Mutations in a minibinder against an SseB family protein from Listeria monocytogenes

Target sequence: MTAEKIENNELLYKIDLLSKEHNECNQNLFYQAFKKSKLLLPVILKEENSINIIKISDERGNDYLPVFTDLENLSLYEDIGDAQVVVFTLTDFIQIINADSNIKGIAINPFSNNFIVQRKIFGF

Starting binder, 83 residues: MRRSERRLVDELTEGGNVIRFYVYREGDATIAEVYINGELRVVVILERGVNIIAIPSDYVFPSFRAMVELIKRAIRIVREAAR

The site centred on the target strand from Gln84 to Val87, which paired with binder strand 5 through backbone hydrogen bonds from Asn51 and Ile53. Binder helix 1 lay against the target segment from Leu45 to Ile51. Other binder residues met Leu71 and Glu72 in a target helix, and Met1 and Ala3 at the target's N-terminus. All structures and binding effects here were computed, and none was measured.

Each mutant was compared with the parent sequence, meaning the best design up to that point. Mutations were carried forward only where stated.

1. R65L was predicted to bind far more weakly. In binder helix 1, Arg65 had rested against target Asn49, and with leucine there the binder could not be placed reliably. A hydrophobic side chain may have suited this polar neighbour poorly, though that contact hardly explained so large an effect.

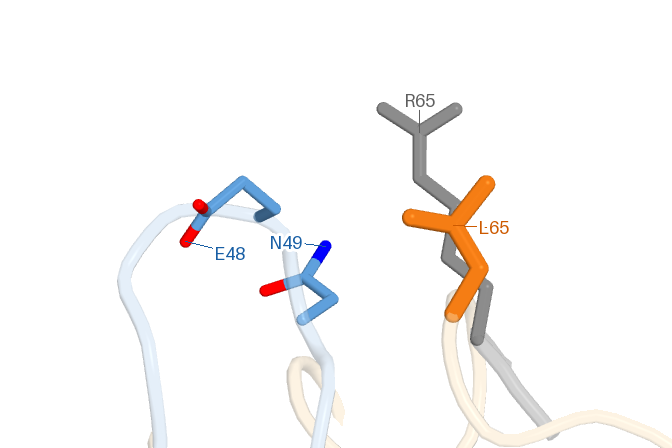
R65L beside target Glu48 and Asn49, with the old side chain in gray, the new one in orange and target residues in blue. In every panel, a dashed line is a polar contact in that particular model; the discussion ignores those that don't recur across predictions.

2. I75W was expected to hurt badly. Ile75, further along the binder helix, had leaned on target Gln84, and the mutant gave no dependable model of the complex. The indole ring was probably too bulky for a spot beside the paired strands.

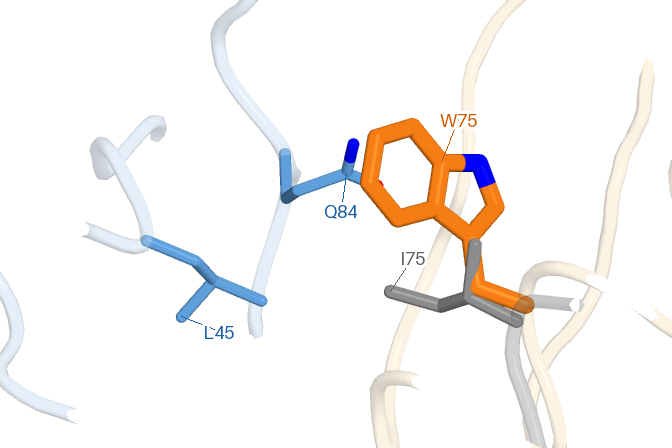
I75W with target Leu45 and Gln84.

3. With V68Q, much weaker binding was predicted. Val68 in the binder helix had sat against target Asn49 and Ile51, whereas the glutamine mutant had no well-defined binding mode. A longer, polar side chain likely fitted badly where valine had covered a hydrophobic patch.

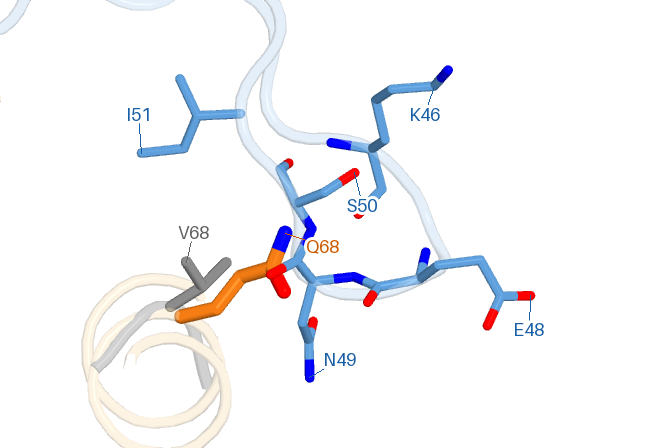
V68Q laid onto the parent's pose, near target Asn49, Ser50 and Ile51.

4. K72Y was predicted to bind much more weakly. From the binder helix, Lys72 had lain along target Leu45 and hydrogen-bonded to target Asn49 and the Lys46 backbone. With tyrosine, the binder's position became uncertain. A rigid ring presumably could not replace a flexible chain whose tip donates several hydrogen bonds.

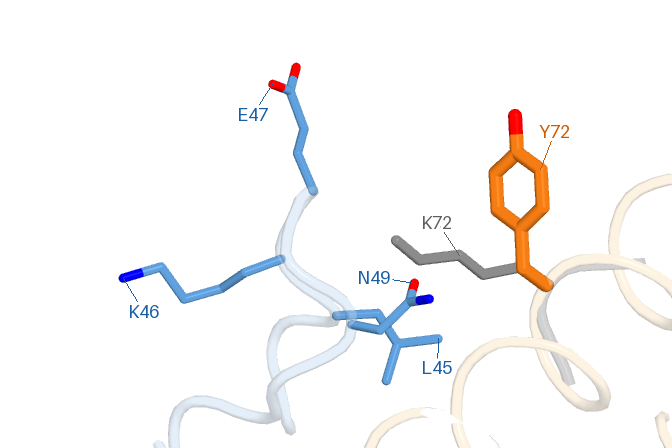
K72Y laid onto the parent's pose, with target Leu45, Lys46, Glu47 and Asn49.

5. A54L was expected to hurt. Alanine and leucine at this strand 5 position both touched target Val87. Elsewhere, binder Val43 reached target Met1, while binder Glu47 left target Leu71. The larger side chain may have nudged the binder's sheet out of place.

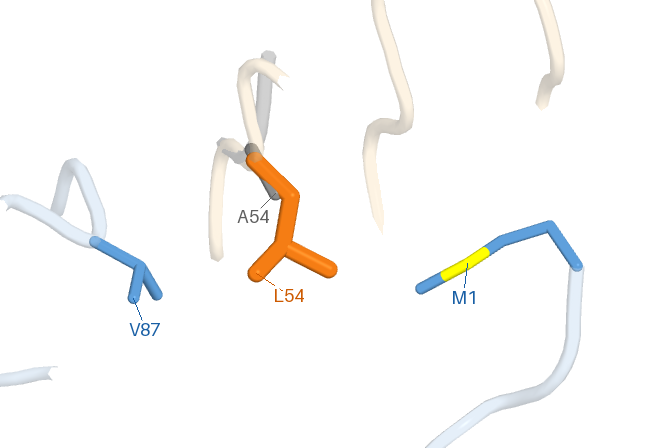
A54L with target Met1 and Val87.

6. For E26P+V44L+K72Y, the prediction was far weaker binding. Binder Glu26 in strand 2 and Val44 in strand 4 had made no lasting target contact, and the mutant yielded no trustworthy complex. K72Y had done similar damage alone and was a sufficient explanation, although proline can also disrupt a strand.

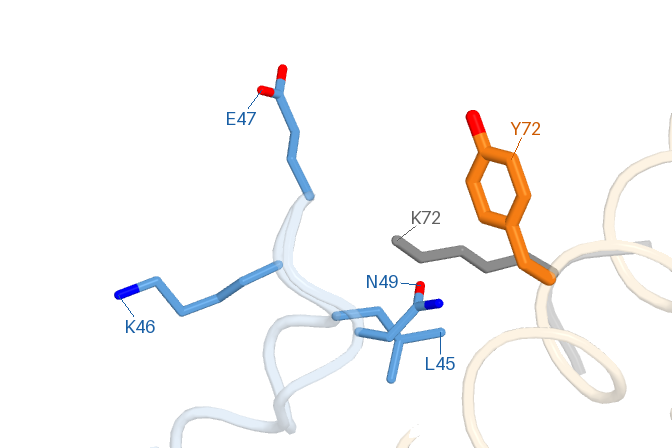
K72Y from the triple mutant, laid onto the parent's pose near target Leu45, Lys46 and Asn49.

7. I52R was expected to hurt severely. Ile52 in binder strand 5 had pressed against target Leu71, and arginine left the docking unresolved. Burying a long, charged side chain against that hydrophobic surface was the likely cost.

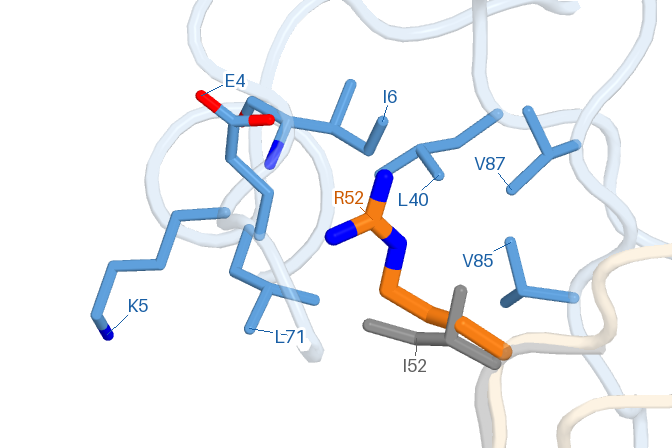
I52R laid onto the parent's pose, among target Leu40, Leu71, Val85 and Val87.

8. L40V was predicted to bind more tightly. This residue in binder strand 4 touched target Met1 before and after, so the contacts did not explain the gain. Valine's preference for strands may have steadied the sheet. The mutant became the parent sequence.

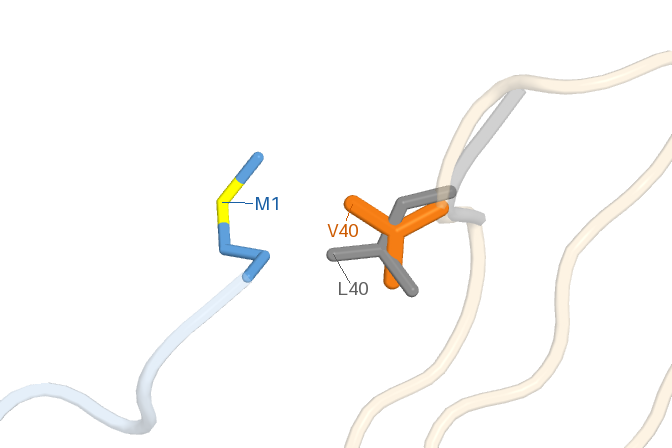
L40V next to target Met1.

9. I45V+R65A+I71V was expected to help. Val45 in binder strand 4 now only grazed target Ala3, and Ala65 kept little of the contact with target Asn49. Binder residue 71, in the helix, stayed at the fringe of target Leu45. These thinner contacts offered no clear reason for the gain, and no single mutation could be credited. All three joined L40V in the parent sequence.

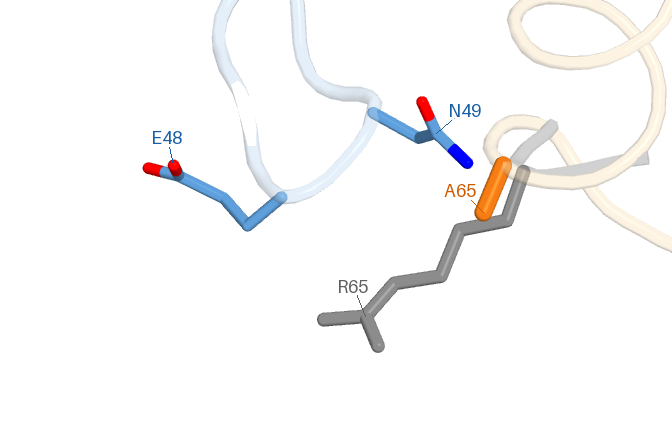
R65A with target Glu48 and Asn49.

10. I52L was predicted to bind far more weakly. The new leucine met target Leu40 and Val85 instead of Leu71. Binder Glu47 also lost target Leu71, and binder Glu69 lost a hydrogen bond to target Asn49. New contacts, from binder Val45 to target Ala3 and from binder Lys72 to the target Glu47 backbone, apparently did not compensate. Side-chain shape seemed to matter here as well as hydrophobicity.

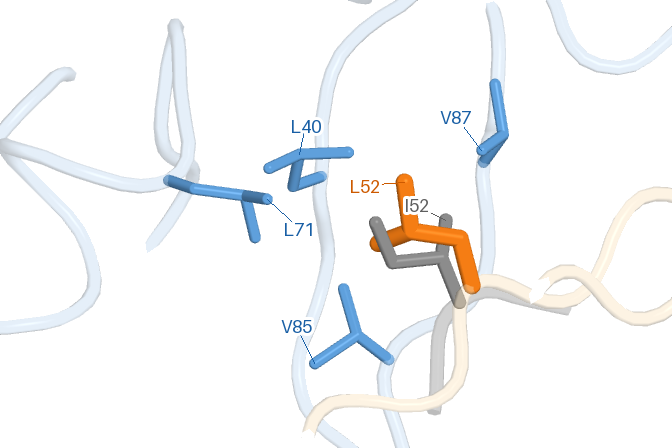
I52L among target Leu40, Leu71, Val85 and Val87.

11. A54S left predicted binding essentially unchanged. Serine only brushed target Val87, where alanine had made fuller contact. Binder Tyr24 gained a hydrogen bond to the backbone of target Met1, while binder Pro56 lost touch with that residue. Set beside A54L, this suggested that small size mattered most. The parent sequence kept Ala54.

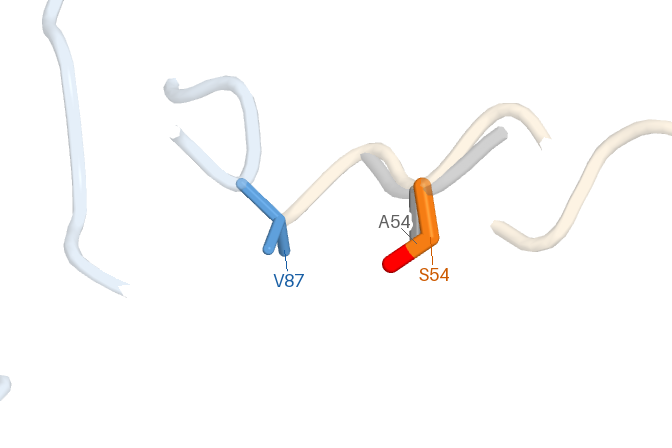
A54S beside target Val87.

12. A65E was expected neither to help nor to hurt. Glutamate settled against target Asn49, which alanine had scarcely reached, and a hydrogen bond involving backbone formed between them. The cost of desolvating a charge may have offset the added contact. Ala65 was retained.

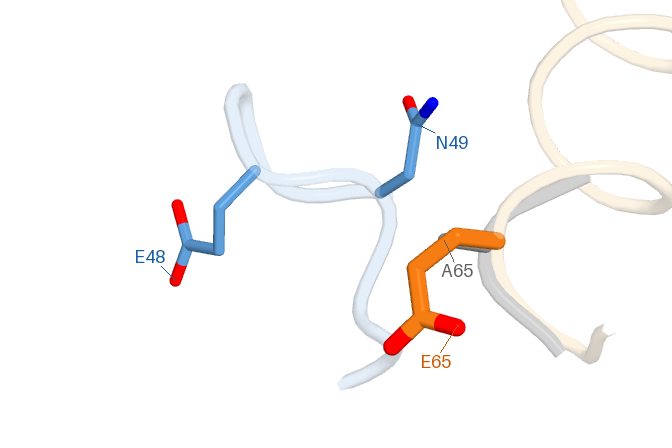
A65E with target Glu48 and Asn49.

13. With I53V, binding was predicted to be much weaker. Valine kept the strand's backbone hydrogen bonds to target Val85 and Val87 and its contact with Val86, but no longer reached Gln84. Binder Glu47 lost target Leu71, although binder Val45 gained target Ala3 and binder Lys72 bonded to the target Glu47 backbone. Strand pairing alone seemed insufficient without isoleucine's extra carbon.

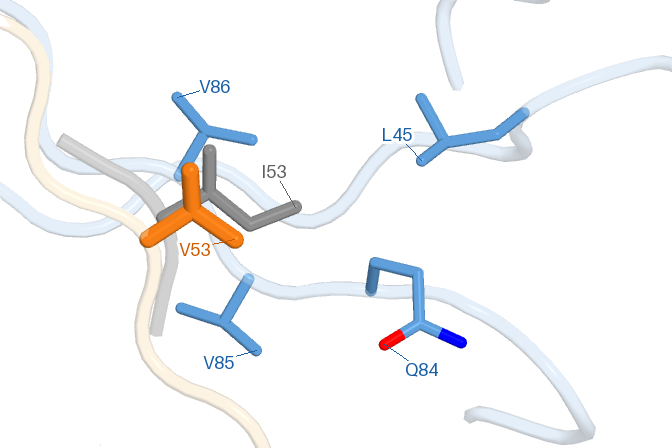
I53V with target Leu45, Gln84, Val85 and Val86.

14. R3M made no appreciable difference to predicted binding. Arg3, in a binder loop, had only skimmed target Thr2, and methionine made no persistent contact. The position was probably too peripheral to matter, and Arg3 stayed.

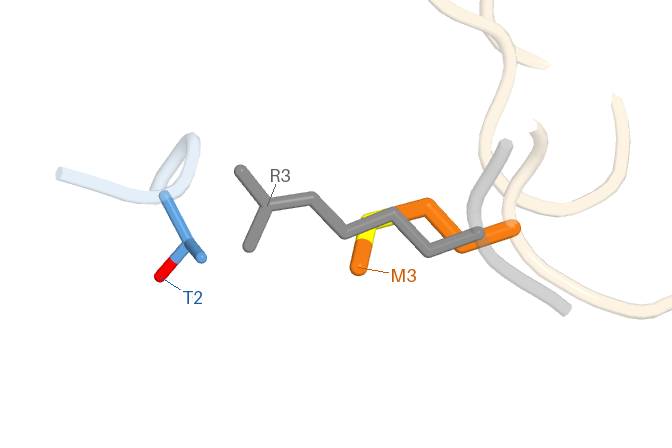
R3M near target Thr2.

15. I75L was expected to hurt greatly. Leucine still touched target Gln84, but binder Val40, Glu47 and Val50 lost their respective contacts with target Met1, Leu71 and Val85. Different branching may have shifted how the whole binder sat. As with tryptophan, the result pointed to a close fit around isoleucine.

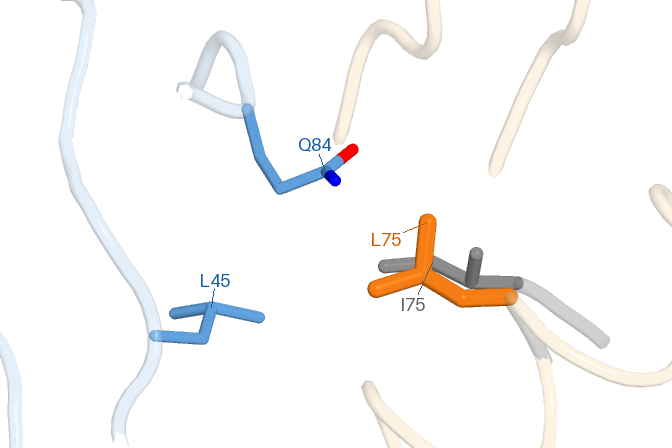
I75L with target Leu45 and Gln84.

16. V40L+A65R+K72R was predicted to bind far more weakly. No reliable complex emerged to compare with the parent's contacts at target Met1, Leu45, Lys46 and Asn49. Two mutations restored residues the starting binder had accommodated, which cast suspicion on K72R, whose broad guanidinium group may not have fitted lysine's hydrogen-bond partners. It was not tested alone, however.

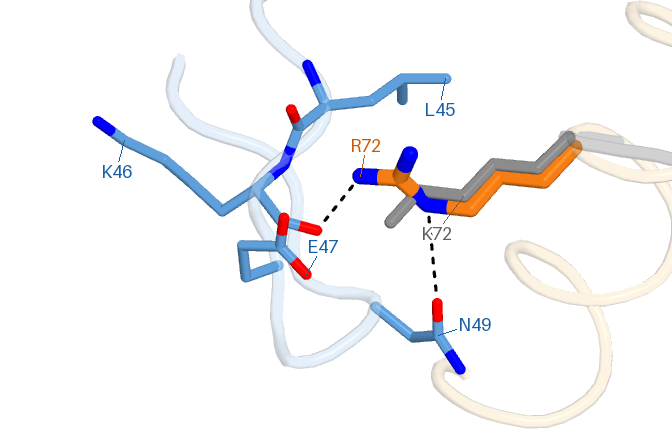
K72R with target Leu45, Lys46, Glu47 and Asn49.

17. F64E was expected to help. Like phenylalanine, glutamate in the binder helix lay against target Ser50 and Ile51, but it also accepted a hydrogen bond from the Ile51 backbone. Binder Ile52 took over from Val50 in contacting target Val85, binder Val68 gained target Leu45, and binder Glu69 lost its bond to target Asn49. Satisfying an exposed backbone amide was a plausible source of the gain. The mutation was kept.

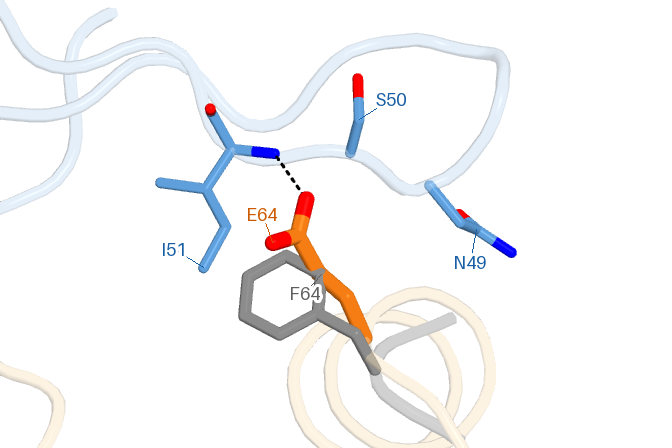
F64E with target Asn49, Ser50 and Ile51.

The best design was L40V+I45V+F64E+R65A+I71V. It was predicted to bind far more tightly than the starting binder, with a confidently modelled interface.

Final sequence: MRRSERRLVDELTEGGNVIRFYVYREGDATIAEVYINGEVRVVVVLERGVNIIAIPSDYVFPSEAAMVELVKRAIRIVREAAR

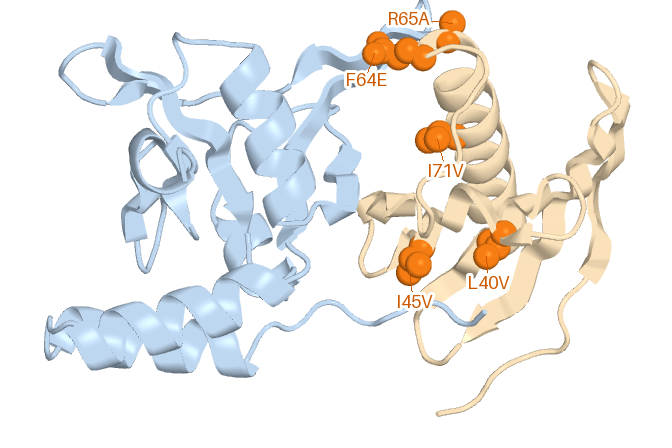
The final complex, with the target in pale blue, the binder in pale orange and side chains that differ from the start as orange spheres.

The predictions favored a binder strand paired with target Val85 and Val87 and furnished with closely fitted side chains. That meant binder Ile52 against target Leu71 and Val85, binder Ile53 across target Gln84 and Val86, and a small residue at binder position 54. On the binder helix, they favored Glu64 as an acceptor for the target Ile51 backbone, a compact hydrophobic Val68, Lys72 as a donor to target Asn49 and the Lys46 backbone, and Ile75 against target Gln84. Valine was preferred to leucine at binder position 40, beside target Met1.

Binder position 65 accepted alanine or glutamate, though leucine fared badly. The predictions argued against bulk at binder positions 54 and 75, polar or charged replacements at 52 and 68, and replacing Lys72. Even conservative exchanges of the isoleucines at 52, 53 and 75 were expected to hurt greatly.